Mutating a nanobody against a Streptomyces YciI family protein

The surface covered by this nanobody (VHH) combined a helical face, exposed beta strands and neighbouring loops on a YciI family protein from Streptomyces. It was largely nonpolar, with a few acidic side chains. All structures and binding effects described here are model predictions, not experimental findings.

Target sequence (possibly one domain of the protein): MRFMMLLRTDENAMPAGGPGAELMERMGKLLDEMTAAGVLLDTAGLTSSTQGTRLRLSGGRITAAEGPFQEAGEVIGGYALIRAGSQQEAVGWAERFLGVHGDAWTLTAEVRQVDEPATVGG

Starting nanobody: EVQLVESGGGLVQPGGSLRLSCAASGSIRIIIVTAWYRQAPGKGRELVAGISGDGRIHYADSVKGRFTISRDNAKNTLYLQMNSLRPEDTAVYYCAFLGYAEGIYFPSIYWGQGTLVTVSS

Folding the sequences together gives this model.
């Protein structure tokens, strides 16, 4: 089964220098483990919402707004696509991913199963 | 923008050798994991070998003792020495750099476009 992990953050509350060396070292160990286990299918950080465009379809009309996106205080900052046997297992990986960041970061991880047809041959 | 360029693939007889290279360019702040993957026809992409940021190395069981991964950090270049090649090693080989880009708060996998290795008599 595949699970999408969506990382939300308040861009105005992020550590000013971004991830520090200790965080990146801890993340490296976790991501190495996930890679070796075949769990990490893809991952990426996204650019700042100031470089983003939001499109809305309503009543047959499409409107666009340029970033930053400041509703609710959080925006999507990154994602990971995870192979796991259950929602609970995927949440376990998300908890470890969040825990790597320590107490200087405020992050939300939303874990959603990808809807998939029955697989052929595997 | 980060770009990865693989080279060194080709046609080789069983028992032969090839050396793959993958050069990274662009706005990479730091590289955490570097790896080679392969995808054979009709199969999923599989990890072949990886190097962690602290230099630990992992090999898939199918290539242990035959393949050697190495990295030149000064050139941001990843290598795969493939010896004693077998027909089942036939695949498109991809390099992958997992790391942080400039101005990005979360890690990303960057993939090359692939280089074909064909092992046949």
């Amino acid at each position: 089964m595949r699970f999408m992990m969506l990382l939300r953050t308040d861009e105005n509350a992020m550590p000013a220098g971004g991830p520090g060396a200790e965080l990146m070292e801890r993340m490296g160990k976790l991501l190495d483990e996930m890679t070796a286990a075949g769990v990490l299918l893809d991952t990426a950080g996204l650019t700042s919402s100031t470089q983003g465009t939001r499109l809305r379809l309503s009543g047959g009309r499409i409107t666009a707004a340029e970033g930053p996106f400041q509703e609710a205080g959080e925006v999507i900052g990154g994602y990971a696509l995870i192979r796991a046997g259950s929602q609970q297992e995927a949440v376990g990986w998300a908890e470890r991913f969040l825990g790597v960041h320590g107490d200087a970061w405020t992050l939300t991880a939303e874990v959603r199963q990808v809807d998939e047809p029955a697989t052929v041959g595997g | 923008e980060v770009q990865l360029v693989e080279s060194g693939g080709g046609l080789v007889q069983p028992g032969g050798s090839l050396r793959l290279s993958c050069a990274a360019s662009g706005s990479i702040r730091i590289i955490i994991v570097t790896a080679w993957y392969r995808q054979a026809p009709g199969k999923g992409r599989e990890l072949v070998a990886g190097i962690s940021g602290d230099g630990r190395i992992h090999y898939a069981d199918s290539v242990k003792g035959r393949f050697t991964i190495s990295r030149d950090n000064a050139k941001n270049t990843l290598y795969l020495q493939m010896n004693s090649l077998r027909p089942e090693d036939t695949a498109v080989y991809y390099c992958a750099f997992l790391g942080y880009a400039e101005g990005i708060y979360f890690p990303s996998i960057y993939w090359g476009q692939g280089t074909l290795v064909t092992v046949s008599s």

Residues are numbered sequentially along each chain, without an antibody numbering scheme. At the start, the binder's CDR1 loop lay on the helical face, while CDR3 reached the strands and loops. Every mutation was in the binder, and each design was built from and compared with the baseline, meaning the best design up to that point.

1. The mutation p.Ile109Gly was predicted to be severely damaging. In CDR3, Ile109 had packed against target Leu40, Asp42 and Thr43 and shared a backbone hydrogen bond with Thr43. With glycine, no reliable pose emerged. Glycine can still form backbone hydrogen bonds, so the likely costs were lost side-chain packing and a floppier loop. Ile109 stayed.

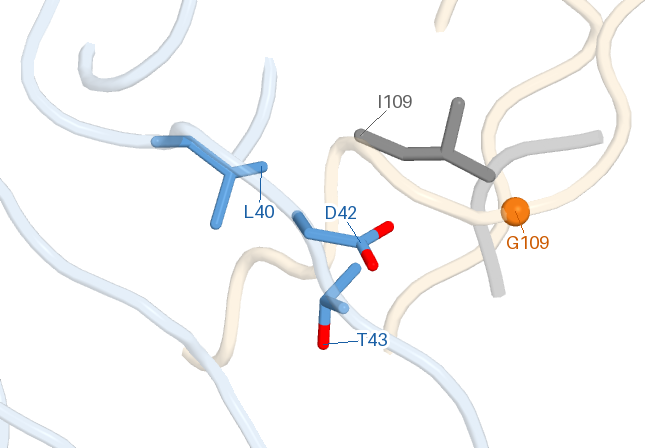
Position 109 in p.Ile109Gly, laid onto the earlier pose beside target Leu40, Asp42 and Thr43, with the old side chain gray, the new residue orange and the target blue. Only one of the repeated predictions is pictured each time, with dashes for its possible hydrogen bonds; only those that persist from model to model count as bonds in the text.

2. Together, p.Leu98Ile and p.Phe106Tyr in CDR3 were predicted to be tolerated. Leu98 had rested on target Leu31, whereas isoleucine only grazed Leu31, Thr35 and Leu40. Tyrosine kept the ring's contacts with target Leu7, Gly77 and Trp105, exchanging Phe97 and Leu107 for Gly45. Both swaps roughly preserved size and character, which probably explained the even result. The baseline was unchanged.

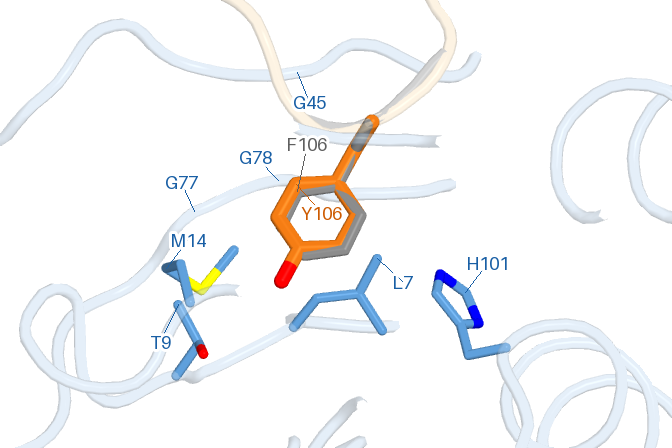
The p.Phe106Tyr site, with target residues including Leu7, Met14, Gly45 and Gly77.

3. With p.Arg29His in CDR1, predicted binding stayed about level. Arginine had hydrogen bonded to the target backbone at Gly17 and Pro19, and the shorter histidine made no lasting contact. Those bonds apparently added little, as often happens when water can supply the same partners. The mutation was not carried forward.

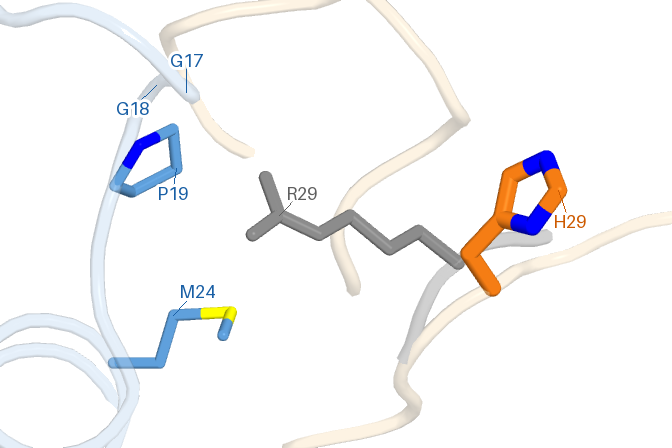
The p.Arg29His site beside target Gly17, Gly18, Pro19 and Met24.

4. Combining p.Thr34Met, p.Ser108Thr and p.Ile109Phe gave a better predicted binder. Position 34 in CDR1 had no steady target contact with either residue. Thr108, like serine, packed on target Ala44 and hydrogen bonded to the Gly45 backbone. Phe109 kept isoleucine's contacts with target Leu40, Asp42 and Thr43, including the backbone bond. Elsewhere, binder Arg56 gained a salt bridge to target Asp32, while binder Pro107 lost its backbone bond to Gly45. The larger ring may have covered the strand better, but no single mutation could be credited. All three entered the baseline.

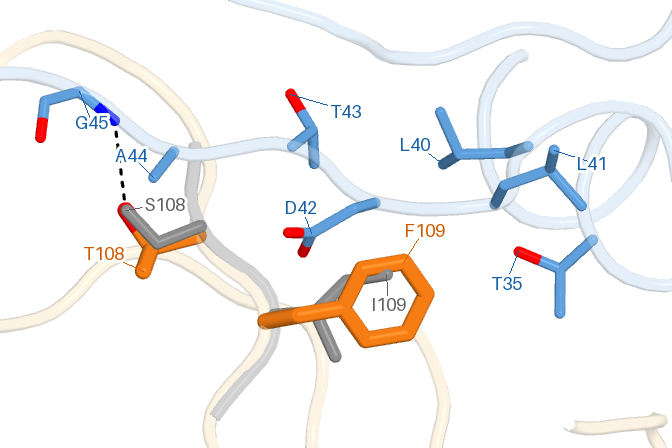
The p.Ile109Phe and p.Ser108Thr sites along target residues Leu40 to Gly45.

5. The design carrying p.Tyr100Ile was a far poorer predicted binder. This CDR3 tyrosine had spanned target Pro19, Met24 and Met27, while isoleucine reached only Met24. Binder Arg29 and Tyr105 also lost contacts, and new ones elsewhere did not compensate. A broad ring probably suited this proline and methionine surface better than a short, branched chain. Tyr100 was retained.

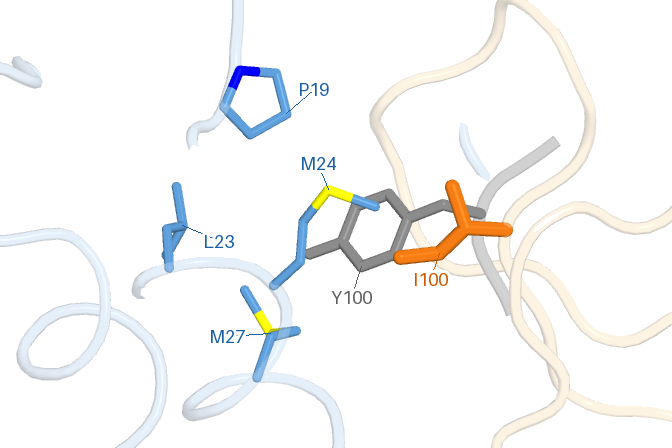
The p.Tyr100Ile site facing target Pro19, Leu23, Met24 and Met27.

6. The CDR3 pair p.Phe106Asn and p.Pro107Arg was predicted to be highly damaging, and the complex could not be placed with confidence. Phe106 had sat among target Leu7, Met14, Gly45, Gly77, Trp105 and Leu107, and Pro107 against Met27, Leu31 and Phe97. Polar and charged groups were presumably a poor match for such greasy surroundings, although the blame could not be divided between them. Neither was kept.

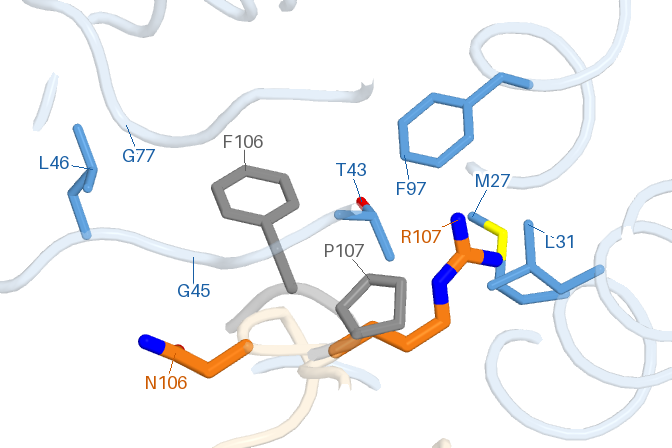
The p.Phe106Asn and p.Pro107Arg sites, laid onto the earlier pose near target Met27, Leu31, Gly45, Gly77 and Phe97.

7. On its own, p.Gly99Leu was predicted to be advantageous. Neither residue at this CDR3 position touched the target consistently, and binder Pro107 actually lost contact with target Phe97, so the contacts did not explain the gain. One possibility was that replacing a flexible glycine helped the loop hold its shape. Leu99 joined the baseline.

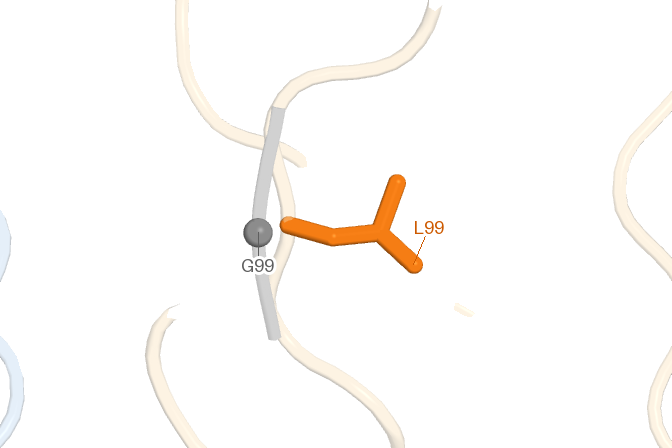
The p.Gly99Leu site, with no target residue close enough to be drawn.

8. Introducing p.Val33Arg into CDR1 made a poorer predicted binder. Valine had packed on target Asp32 and Thr35. Arginine kept only Thr35 and formed no salt bridge with the aspartate, so a nearby opposite charge was not enough. The compact valine probably fitted against the helix more easily, and it stayed.

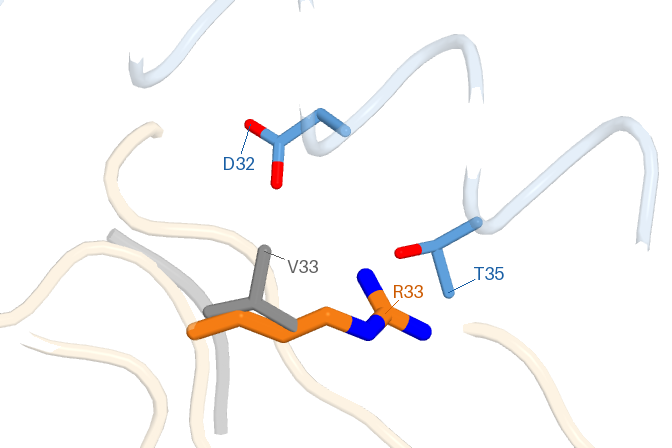
The p.Val33Arg site next to target Asp32 and Thr35.

9. For p.Tyr100Met, the prediction was severe damage. Like isoleucine, methionine held target Met24 but lost Pro19 and Met27. Binder Phe106 also traded target Gly77, Trp105 and Leu107 for Ala44, Gly78 and Phe97. Hydrophobicity alone thus seemed insufficient at position 100, where the ring may also have supported the rest of CDR3. The baseline kept its tyrosine.

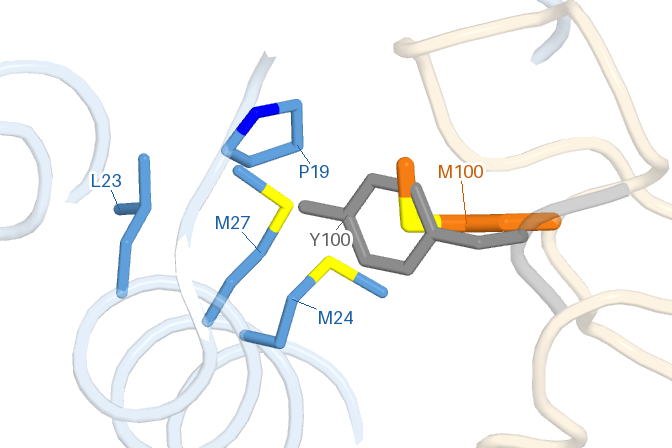
The p.Tyr100Met site with target Pro19, Leu23, Met24 and Met27.

10. The reversions p.Leu99Gly, p.Thr108Ser and p.Phe109Ile together produced a poorer predicted binder. Position 99 still made no steady contact, and positions 108 and 109 kept their partners on the target strand. Binder Pro107 even regained its backbone bond to target Gly45, though Phe106 lost that residue. These contacts explained little, but the decline was consistent with giving up Leu99, which had helped by itself. The reversions were dropped.

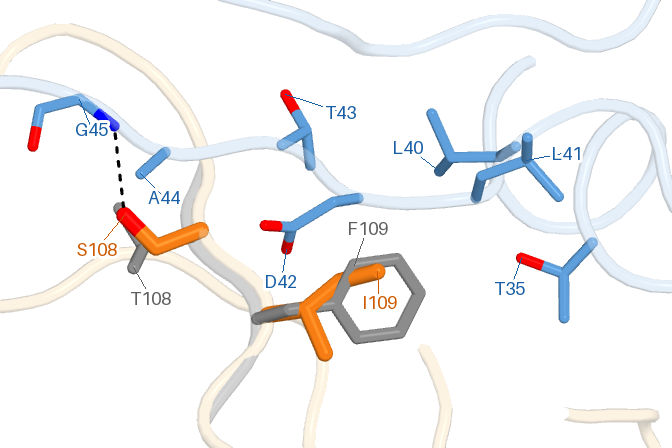
The p.Phe109Ile and p.Thr108Ser sites beside target residues Leu40 to Gly45.

11. The CDR3 mutation p.Tyr105Asp was predicted to be tolerated. Binder Tyr105 had packed on target Met14, Gly18 and Trp105, whereas aspartate touched only Pro19. Binder Phe106 picked up Ala44, Gly78 and Phe97, possibly offsetting the loss. Binder Tyr100 lost target Pro19 and Met27 here without an overall penalty, which suggested that its value went beyond those contacts. The baseline stood.

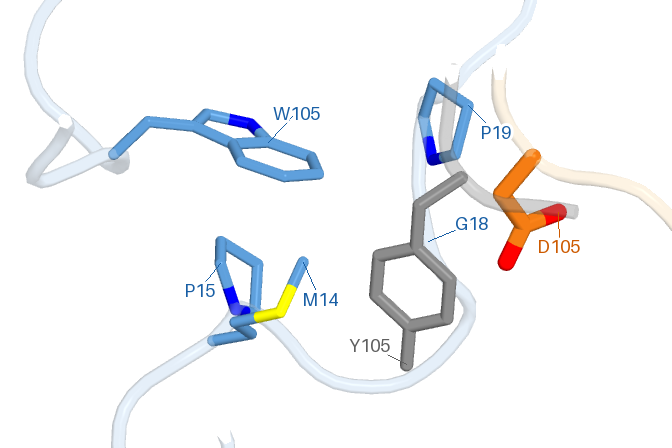
The p.Tyr105Asp site near target Met14, Gly18, Pro19 and Trp105.

12. A design with p.Ser52Tyr, p.Tyr100Leu and p.Phe109Tyr was a much poorer predicted binder, with no dependable pose. Ser52 in CDR2 had touched target Asp32, Tyr100 had covered Pro19, Met24 and Met27, and Phe109 had lain on Leu40, Asp42 and Thr43. Given designs 5 and 9, removing the ring at position 100 was the likeliest cause, leaving the two new tyrosines unjudged. None was adopted.

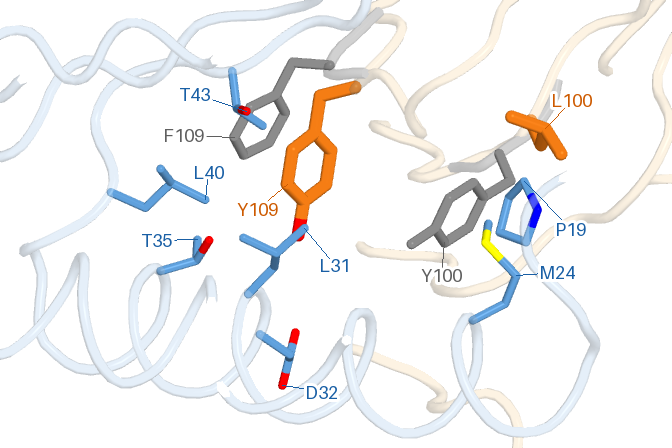
The p.Phe109Tyr and p.Tyr100Leu sites, with target residues including Pro19, Met24, Leu40 and Thr43.

13. Pairing p.Ile104Thr with p.Thr108Ser in CDR3 was predicted to be advantageous. Position 104 only brushed target Pro19 before and after, and serine kept threonine's packing on Ala44 and its bond to the Gly45 backbone. Binder Trp111, in the framework, gained a hydrogen bond to target Asp42. That bond, or a more polar residue at a scarcely engaged position, may have helped, but the two mutations were not separated. This became the baseline.

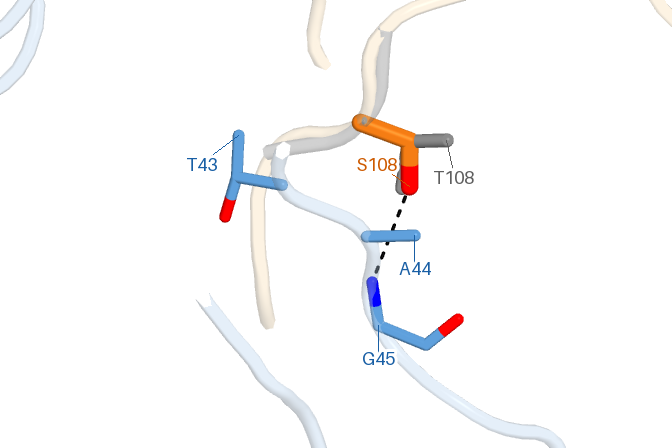
The p.Thr108Ser site against target Thr43, Ala44 and Gly45.

14. Taken together, p.Ser52Arg, p.Leu98Gly and p.Tyr105Trp were predicted to be very damaging. Arg52 added target Lys29 to serine's contact with Asp32, bringing like charges close. Gly98 gave up leucine's packing on target Leu31. The tryptophan kept target Met14 and Trp105, lost Gly18 and hydrogen bonded to the Pro15 backbone. The pose shifted, and binder Phe106 and Phe109 both shed contacts. Losing Leu98 was a plausible but unisolated cause, and the baseline remained.

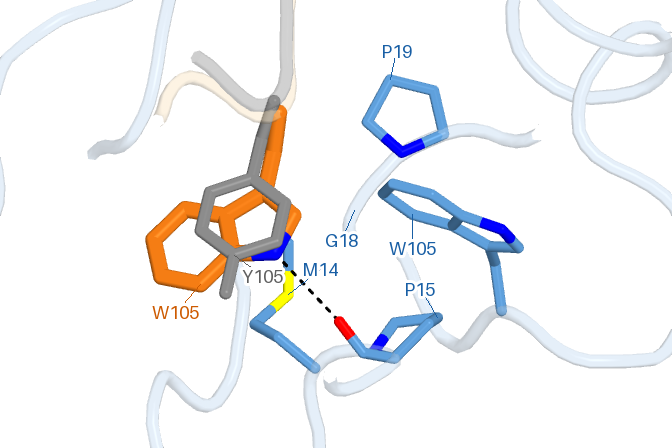
The p.Tyr105Trp site beside target Met14, Pro15, Gly18 and Trp105.

15. With p.Phe106Asp and p.Ser108Pro, the nanobody was a far poorer predicted binder and had no convincing pose. Aspartate put a charge where phenylalanine had packed among target Leu7, Met14, Trp105 and Leu107. Proline removed the hydrogen-bond donors from a position that had bonded to the target's Gly45 backbone. Either change could have been enough, and both were discarded.

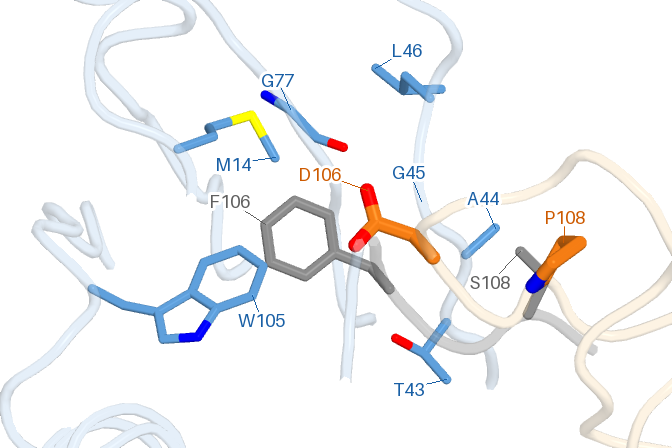
The p.Phe106Asp and p.Ser108Pro sites, with target residues including Met14, Ala44, Gly45, Gly77 and Trp105.

16. By itself, p.Ser108Pro was predicted to be severely damaging. Proline still touched target Ala44, but the bond to Gly45 disappeared, and neighbouring binder Phe106 lost target Thr9, Met14 and Gly77. Serine and threonine had both supplied that bond, so its loss and proline's constrained backbone probably unsettled the loop. This also meant that design 15 could not be blamed on aspartate alone. Ser108 stayed.

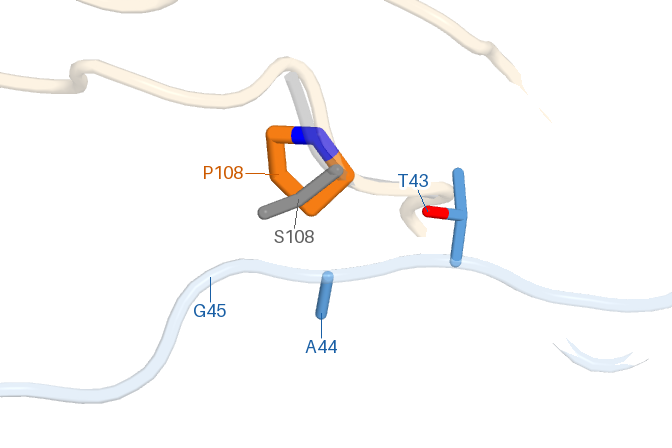
The p.Ser108Pro site alongside target Thr43, Ala44 and Gly45.

17. The CDR1 mutation p.Ile32Thr left predicted binding essentially unchanged. Isoleucine had packed on target Gly28 and Leu31, and the smaller threonine kept only Gly28. Binder Val33 took up contact with Leu31, perhaps compensating, while binder Trp111 lost its bond to target Asp42 at no evident net cost. The mutation was not adopted.

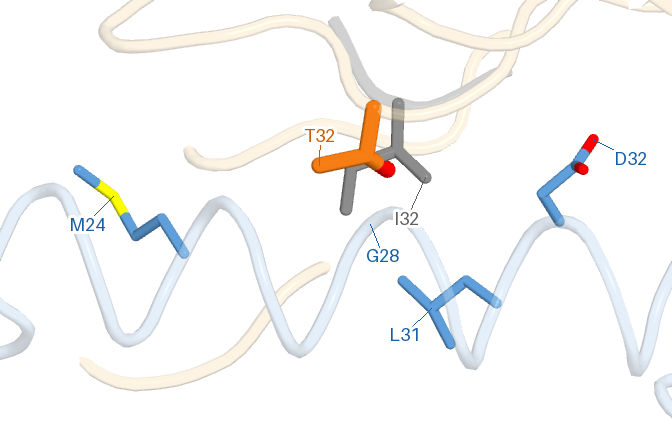
The p.Ile32Thr site facing target Met24, Gly28, Leu31 and Asp32.

Design 13 was the best overall, a far better predicted binder than the starting nanobody, with a confidently modelled interface. It differed from the start by p.Thr34Met, p.Gly99Leu, p.Ile104Thr and p.Ile109Phe, position 108 having returned to serine.

Final nanobody: EVQLVESGGGLVQPGGSLRLSCAASGSIRIIIVMAWYRQAPGKGRELVAGISGDGRIHYADSVKGRFTISRDNAKNTLYLQMNSLRPEDTAVYYCAFLLYAEGTYFPSFYWGQGTLVTVSS

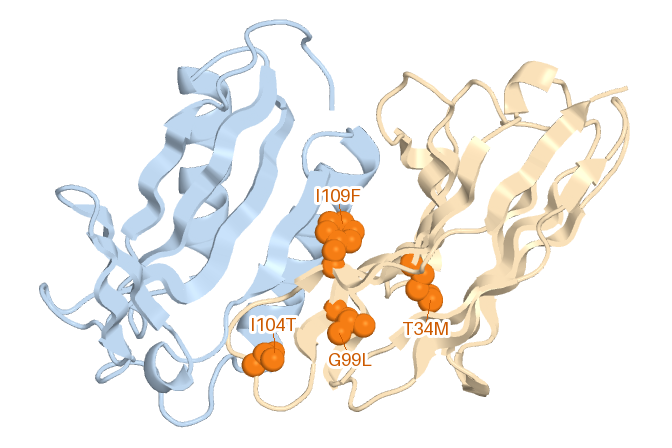
The whole final complex, with the target pale blue, the binder pale orange and side chains that differ from the start as orange spheres.

For this target, the predictions favored an interface carried mainly by CDR3. Binder position 100 was best as tyrosine, lying over target Pro19, Met24 and Met27. Position 106 suited an aromatic ring, phenylalanine or tyrosine, in the hollow near target Leu7, Gly77 and Trp105. Position 108 needed a small hydrogen-bond donor, serine or threonine, for the target's Gly45 backbone. Position 109 needed a substantial hydrophobic side chain against target Leu40, Asp42 and Thr43, with phenylalanine in the best design.

Around that core, the predictions favored leucine over glycine at binder position 99 and valine over arginine at 33. The best design also kept Leu98 and Pro107 against target Leu31. Binder positions 29, 32 and 105 accepted smaller residues without a clear gain or loss.

The changes to avoid, according to the predictions, were aliphatic side chains or methionine at binder position 100, proline at 108, glycine at 109 and arginine at 33. Small polar or charged residues at 106, arginine at 107, bulky residues at 52 and glycine at 98 also looked risky, though they were only tested alongside other mutations.